A minibinder against an FtrD-like domain

Target sequence: MMAPRLTGPFMRALLVFAALLGSTCTQKAPEYPVVQEQDGRVAIRLSIIDDGGVHHFTYKHDDKNINFFIRTDVTGKLQAHFDACYSCFKYKLGYVREGPQVVCIACRIGYDLVDEVWDYIGACAPISLRSKVVGEALVIERKHLEAGQKYF

Starting binder sequence: QLELPEEFTVESLRRAAESGDYALLAAAYQYIAENLEDPRALELRERLFRLAEEHGIEPPTALPKIREKDGKEYQSYKFRDINGEETYVEVPIQ

Backbone model:
């Protein structure tokens, strides 16, 4: 008589607690789809990322997950950013999309995805990552990814 | 930073959240972001995030810096209140 009632509400409560504890207990940077370097560059096909969404990736280097994300600004330009900021990188938490913005998990300060520039907004802003469109890919030089390894 | 600024007391932050004093809230968010390794700032962080949740205050959106002709700079923020109304505030940068 008690078994069915205990599993329903407690299972939902436990799942919510586990998710919250999992988020707060992890000190490692999350792993996103891994990208591979070829000839000193990482190339990501536009067909994967040119949809107005936020796309996270992992570049693995020296046992580190160097995480970055791609967004589309108001002009339709693709921009790359490290999943880290100068003040928050030690927590290895990065950014999460919440509606029209990405929010620093550690600081709870948001940045509008459509803004052209974040470079002059507070210490918590995502660190810019140089990229350019070449043919049908967004290209990021390996040296620029590796220059960010101290933030991971 | 060895000391938490006096303006960020439990009572001042609670009053700000209740009354919509978003300038003080923005200053607290900015202080926390700049001092994440300070245990006192981490305690403020937990308190501020709880107050914001309790009052339905969404994370502030950072906006471009404002530089005035006299050289003073301000970090701009946007808050959205429980009614969806947006308020713009500025926090001095030293």
């Amino acid at each position: 008589m008690m078994a069915p009632r205990l599993t329903g509400p407690f299972m939902r409560a436990l799942l919510v607690f586990a998710a919250l504890l999992g988020s707060t207990c992890t000190q490692k940077a999350p792993e996103y789809p891994v990208v591979q370097e070829q000839d000193g560059r990482v190339a990501i096909r536009l067909s994967i990322i040119d949809d107005g969404g936020v796309h996270h990736f992992t570049y693995k280097h020296d046992d580190k997950n160097i995480n970055f994300f791609i967004r589309t600004d108001v002009t339709g330009k693709l921009q790359a950013h490290f999943d880290a900021c100068y003040s928050c990188f030690k927590y290895k938490l990065g950014y999460v999309r919440e509606g029209p913005q990405v929010v620093c998990i550690a600081c709870r300060i948001g940045y509008d995805l459509v803004d052209e520039v974040w470079d002059y907004i507070g210490a918590c802003a995502p660190i810019s990552l140089r990229s350019k469109v070449v043919g049908e890919a967004l290209v990021i030089e390996r040296k620029h990814l590796e220059a960010g390894q101290k933030y991971f | 930073q060895l000391e938490l600024p006096e303006e960020f007391t439990v009572e001042s932050l609670r009053r700000a959240a209740e009354s919509g004093d978003y300038a003080l809230l923005a200053a607290a968010y900015q202080y926390i972001a700049e001092n994440l390794e300070d245990p006192r700032a981490l305690e403020l962080r937990e308190r501020l995030f709880r107050l914001a949740e309790e009052h339905g205050i969404e994370p502030p959106t950072a906006l471009p810096k404002i530089r005035e002709k006299d050289g003073k700079e301000y970090q701009s923020y946007k808050f959205r209140d429980i009614n969806g109304e947006e308020t713009y505030v500025e926090v001095p940068i030293q």

The target was a membrane iron-sulfur FtrD-like domain-containing protein from Desulfobacterales. The site centred on its R108–D112 strand, flanked by loops bearing S87, C88, A106, C107 and Y120–C124, and by helical K90 and Y91. The 94-residue binder hydrogen-bonded to the backbone of target G110 through P60 and A62, while its second and third helices lay against target residues A106–I109.

All structures were modelled, and every effect on binding was a prediction from those models rather than a measurement. Each candidate was compared with the parent sequence, the best design up to that point.

1. The swaps Y29A and R45M underperformed the parent sequence in silico by a wide margin. Binder Y29, in helix 2, had packed on target R108 and I109, while R45, in helix 3, had hydrogen-bonded to the target's A106 backbone. Alanine lacks the ring and methionine the hydrogen-bond donors, so either loss might explain why no reliable complex emerged.

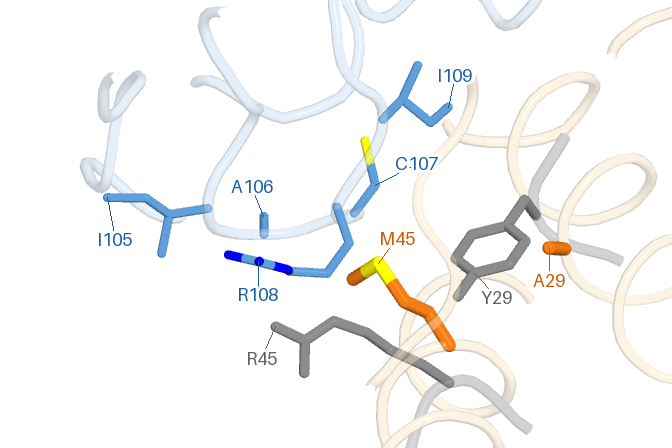
R45M and Y29A beside target I105–I109, with old side chains gray, new ones orange and target residues blue. Only one of the repeated predictions is pictured each time, with dashes for its possible hydrogen bonds; the text goes by what most predictions agree on, which may be fewer bonds.

2. P64A with K65R outperformed in silico and became the parent sequence. In the binder's first strand, alanine gave up proline's faint contact with target I121, and arginine packed on target Y120 as lysine had. Binder Q75 stopped packing on I121. Arginine's flat guanidinium group suits aromatic neighbours, but the contacts did not reveal which swap helped.

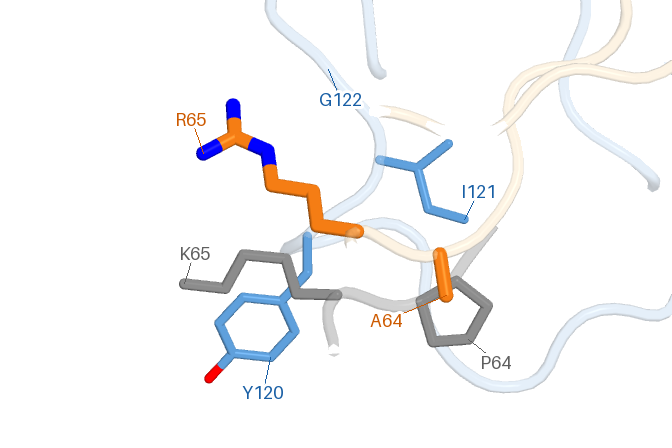
K65R and P64A near target Y120, I121 and G122.

3. L36M and E86V ran about level in silico, leaving the parent sequence unchanged. The flexible methionine kept the loop leucine's contacts with target S87, C88 and Y91 and also reached A106 and C107. Binder E37 gained a salt bridge to target K90, while position 86 stayed off the interface. The added contacts brought no net predicted benefit.

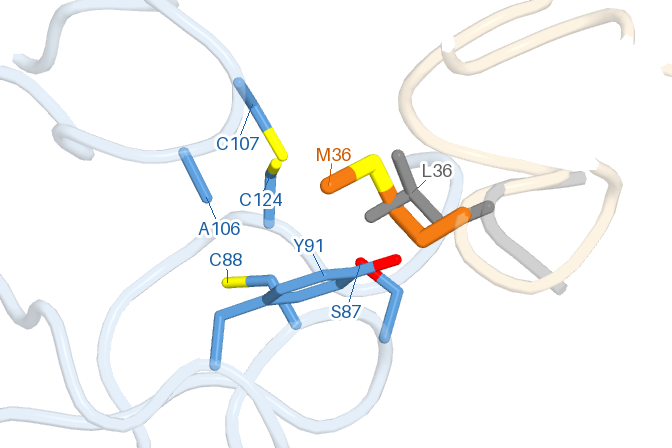
L36M among target S87, C88, Y91, A106 and C107.

4. The candidate carrying L36A and E54D underperformed in silico. Alanine retained packing on target C88 and Y91, and the backbone hydrogen bond to Y91, but lost S87. Binder P59 also left target V103, although I32 and E37 gained contacts. The small side chain may have underfilled its niche, or aspartate, a poorer helix former, may have weakened helix 3 away from the target.

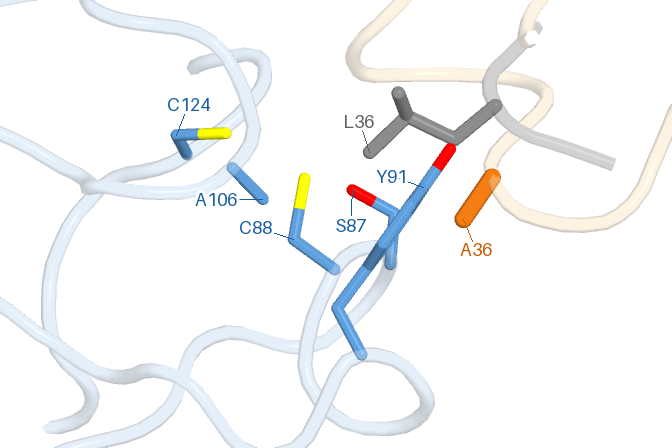
L36A beside target S87, C88 and Y91.

5. Together, A26G, Q30I and L63H underperformed heavily in silico. Binder positions 26 and 30, in helix 2, had no lasting target contact before or after, and histidine lost the strand leucine's slight touch on target I121. Such small contact changes did not explain the drop. Glycine may have loosened the helix.

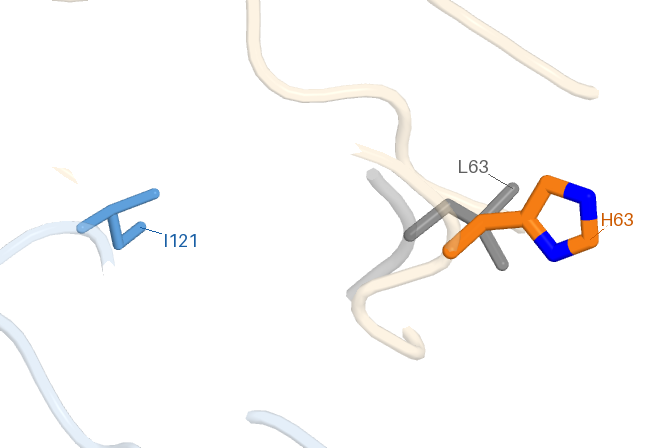
L63H near target I121.

6. R45W, T61Y and K78R fell far below the parent sequence in silico. The original binder residues had made polar links to the target: R45 to the A106 backbone, T61 to Q101 and K78 to D112. The candidate could not be placed with confidence. Arginine preserved the charge at 78, making the bulky aromatic replacements the likelier causes.

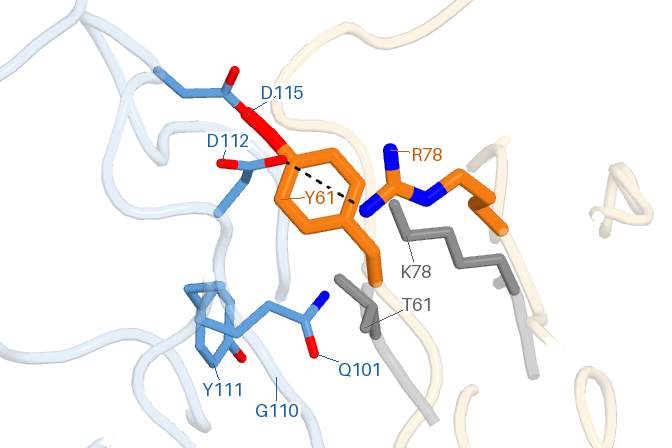
T61Y and K78R near target Q101, G110, Y111, D112 and D115.

7. Combining R50V, E53F and L63D gave severe underperformance in silico. Binder R50 and E53, in helix 3, had made no steady target contact, and L63 had only grazed target I121, yet the binding arrangement became uncertain. The old contacts offered little explanation. Hydrophobic groups on the helix, or a charge at 63, may have disturbed the binder's own fold.

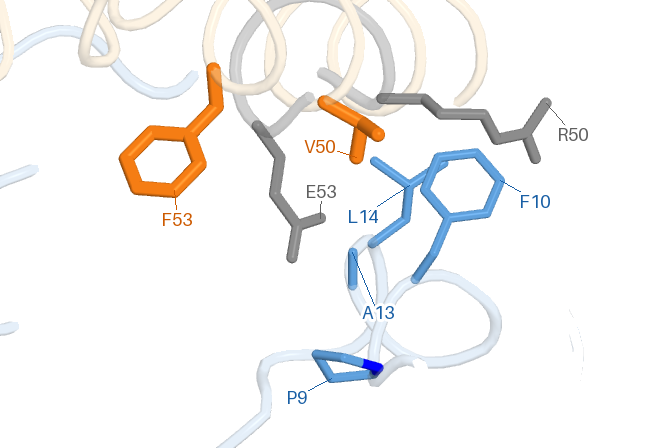
E53F and R50V near target P9, F10, A13 and L14, with the variant laid onto the earlier design's pose.

8. R45K with A62F underperformed sharply in silico. Lysine kept arginine's charge but lost its hold on target A106. Phenylalanine preserved the backbone bond to target G110 while exchanging Y111 and I121 for A123. The binder shifted, parting its Y29 from target I109 and its A33 from target S87. The ring was probably too large for alanine's place between the chains.

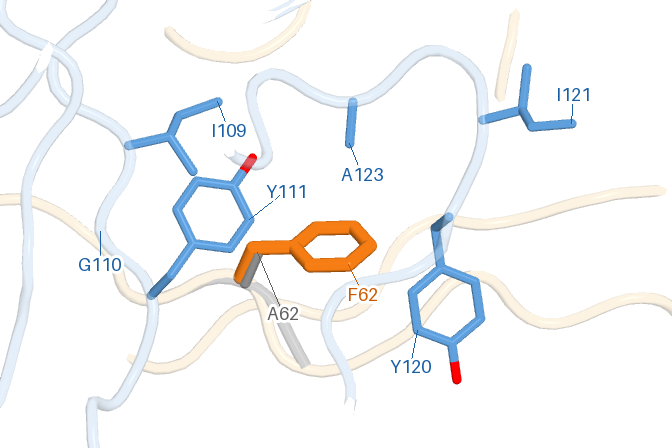
A62F beside target I109–Y111, Y120, I121 and A123.

9. L42V, E54D and R65M underperformed the parent sequence in silico. In helix 3, valine brushed target Y91 as leucine had, and position 54 remained clear of the target. Methionine lost arginine's packing on target Y120, a plausible cost that binder E37's new salt bridge to target K90 did not offset. Both helix swaps also introduced poorer helix formers.

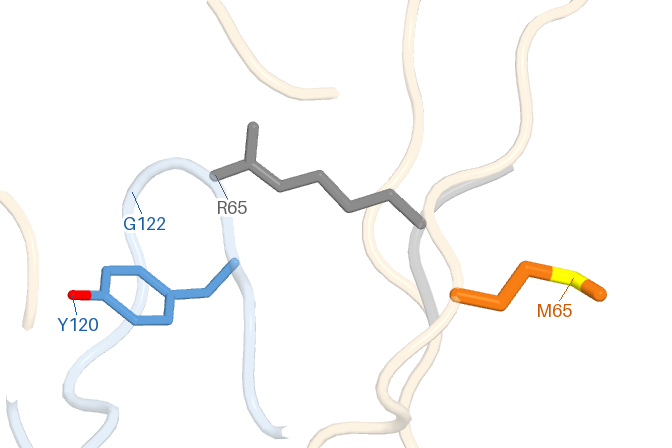
R65M near target Y120 and G122.

10. A large underperformance in silico followed P59R, A62G and R65P. Binder P59 had packed on target V103 and R108, A62 had paired with G110, and R65 had rested on Y120. No dependable complex was predicted. Glycine adds flexibility, proline removes a backbone donor, and arginine at 59 could repel target R108, so each swap might have disrupted this stretch.

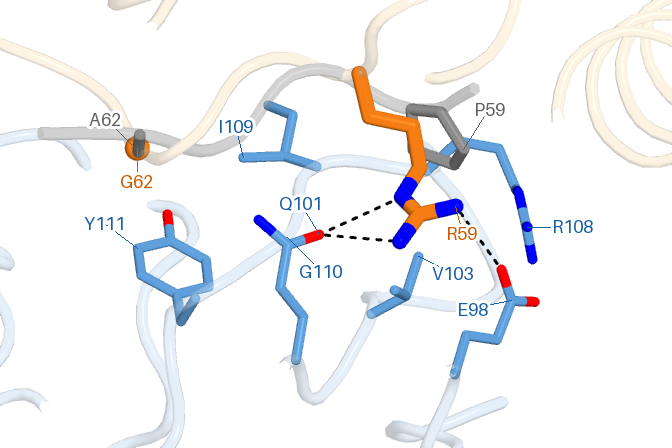
P59R and A62G near target E98, Q101, V103 and R108–Y111.

11. The candidate with L42R, A62V and Y77V underperformed greatly in silico. Position 42 still only skimmed target Y91, and V77 lost tyrosine's packing on target I109. The binder moved: V62 formed backbone bonds with target R108 as well as G110, and packed on I109 instead of Y111 and I121. Binder Y29 and A33 lost their hold on target R108, I109 and S87, and binder E58 approached the like-charged target E98. Branched valine may have forced this rearrangement.

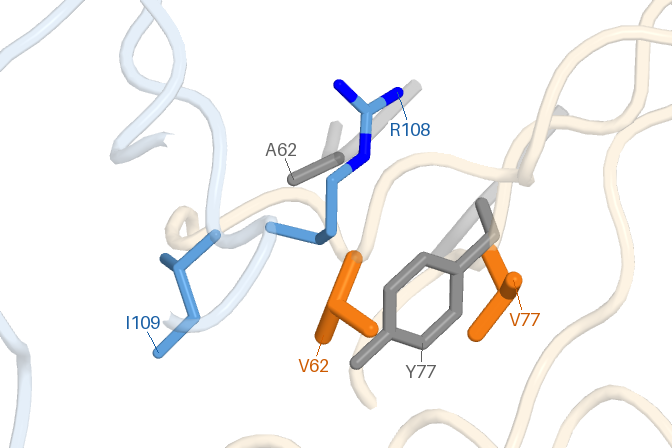
A62V and Y77V beside target R108 and I109, with the old binder laid onto the new pose.

12. E37F, L42R and A62L also underperformed by a wide margin in silico. Phenylalanine packed on target K90, which the loop glutamate had only brushed, but could offer it no opposite charge. R42 remained marginal to target Y91. L62 kept target G110 and Y111 but lost I121. Crowding at 62 was again plausible, as was harm to the fold from arginine in helix 3.

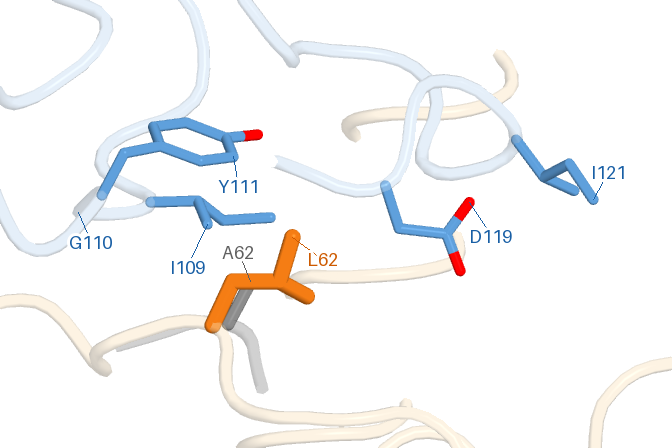
A62L beside target I109–Y111, D119 and I121.

13. With Y29E and F49A, the binder underperformed drastically in silico. Its Y29 had covered target R108 and I109, and its F49, in helix 3, had covered A106, C107 and R108. Without these rings, the modelled placement was unreliable. Glutamate could in principle pair with target R108, but broad packing surfaces seemed to suit this patch better.

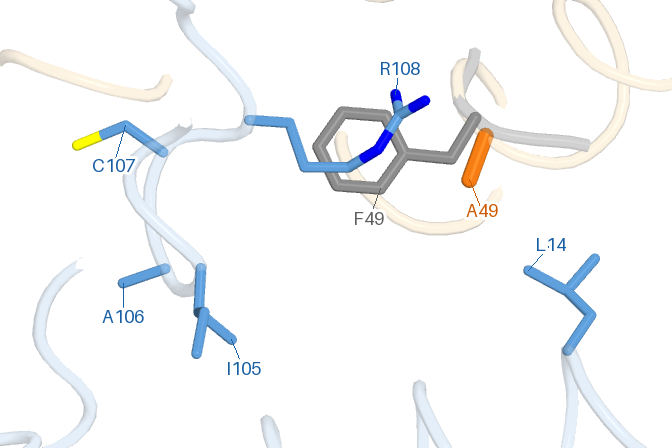
F49A near target L14 and I105–R108.

14. L36M, Q75L and I82P outperformed in silico, and all were carried into the new parent sequence. M36 reached target A106 and C107 and kept S87 and Y91, though it lost C88 and the backbone bond to Y91. In strand 2, L75 packed on target I121 and G122, which glutamine had only skirted. P82 lay off the interface. Binder E37 gained a salt bridge to target K90, while Y77 left target I109. Since L36M had brought no gain in candidate 3, leucine's nonpolar fit was an attractive explanation, though it was not isolated.

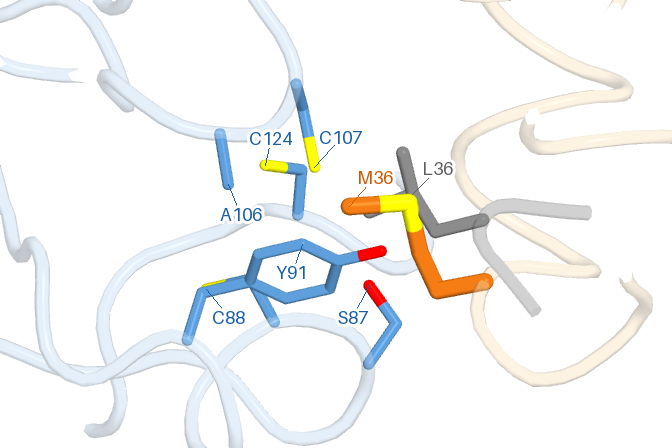
L36M among target S87, C88, Y91, A106, C107 and C124.

15. Y29F with A64G underperformed the new parent sequence substantially in silico. Phenylalanine made only glancing contact with target C107–I109, where tyrosine had packed on R108 and I109. Position 64 still grazed target I121, and binder P59 lost target V103. The tyrosine hydroxyl may have helped seat the ring, or glycine may have slackened the strand.

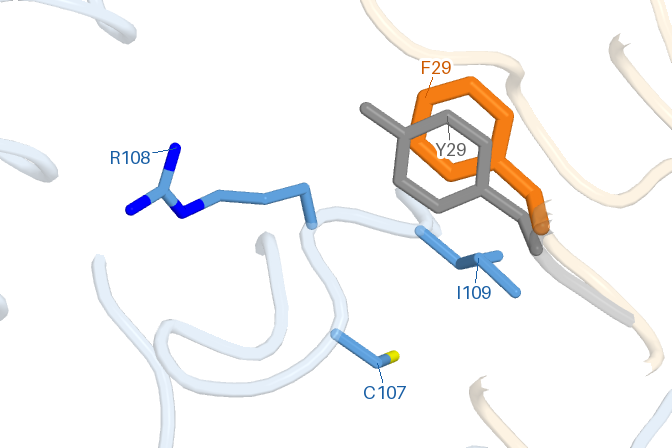
Y29F beside target C107, R108 and I109.

16. R45K, R65F and K78R produced a steep underperformance in silico. Lysine lost the hydrogen bond to the target's A106 backbone. In this parent sequence, R65 both packed on target Y120 and hydrogen-bonded to its backbone, whereas phenylalanine packed on I121 instead. Binder F49 and L75 also shed contacts. R78 made a salt bridge with target D112, which apparently could not compensate.

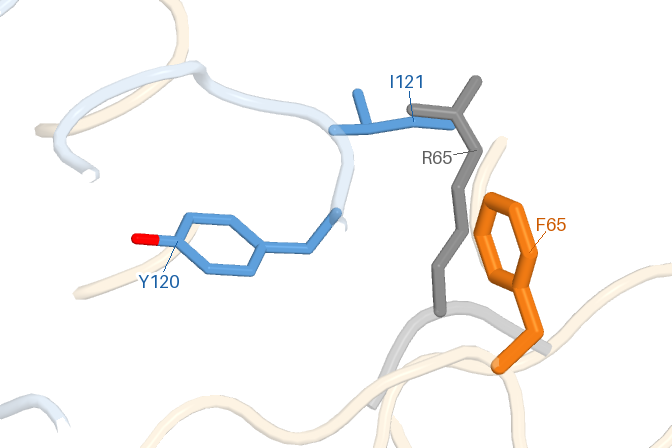
R65F beside target Y120 and I121.

17. E34W and R65Y underperformed in silico. Tryptophan, in helix 2, packed on target A123 and hydrogen-bonded to its backbone, where glutamate had scarcely reached. Tyrosine kept the packing on target Y120 but not the hydrogen bond. Binder Y77 gained contacts, but Y29 lost target R108 and I109, and M36 lost target S87. The new contacts may have come at the expense of more valuable ones.

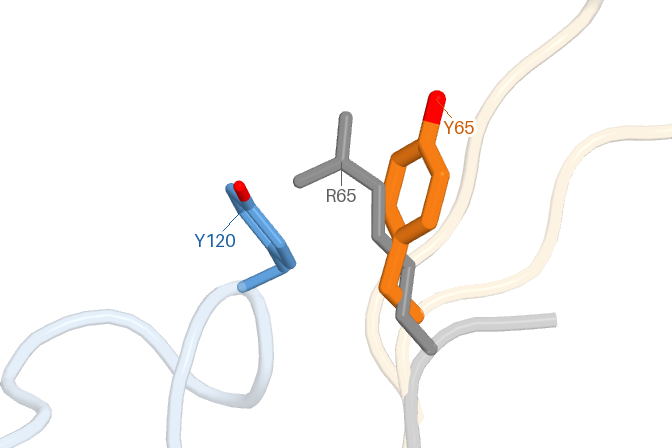
R65Y beside target Y120.

18. L42I and E58V underperformed strongly in silico. Binder L42 had lightly touched target Y91, and E58, in a loop, had packed on target P9. The candidate had no trustworthy placement, which these modest contacts did not readily explain. Branching close to the backbone may have strained the helix or the loop leading into strand 1.

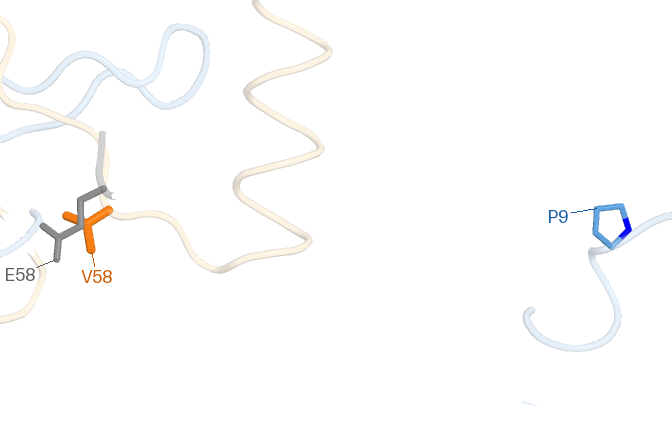
E58V near target P9.

Candidate 14 was the best design overall. It combined L36M, P64A, K65R, Q75L and I82P, outperformed the starting binder in silico, and had a confidently predicted interface.

Final binder sequence: QLELPEEFTVESLRRAAESGDYALLAAAYQYIAENMEDPRALELRERLFRLAEEHGIEPPTALARIREKDGKEYLSYKFRDPNGEETYVEVPIQ

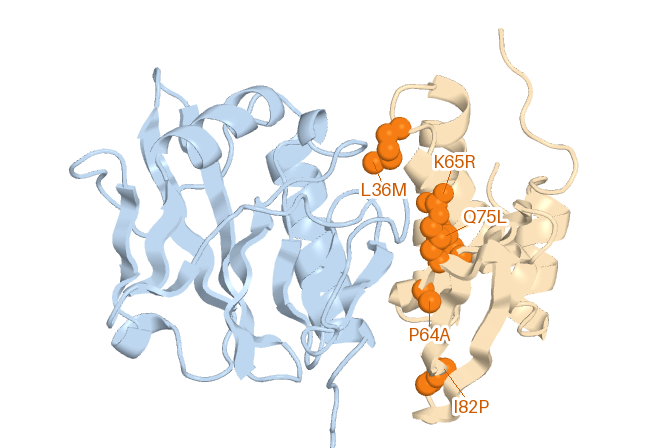
The final complex, with the target pale blue, the binder pale orange and side chains that differ from the start as orange spheres.

Because swaps always came in groups, the preferences at individual positions remained inferences. The predictions favored backbone pairing of binder P60 and A62 with target G110, with alanine at 62, P59 against target V103 and R108, and T61 bonded to target Q101. Over target A106–I109 they favored tyrosine at binder position 29 and phenylalanine at 49. Arginines at 45 and 65 suited the backbones of target A106 and Y120. Methionine or leucine at 36 fitted beside target S87 and Y91, with binder A33 bonded to S87 and E37 facing K90, and leucine at 75 suited target I121 and G122.

The predictions disfavored candidates that enlarged A62 or reduced it to glycine, or that replaced Y29, R45 or R65, even with close relatives such as phenylalanine at 29 or lysine at 45. They also urged caution at lightly contacting positions such as L42 and L63, and gave little support to adding contacts at the cost of those along the target's central strand.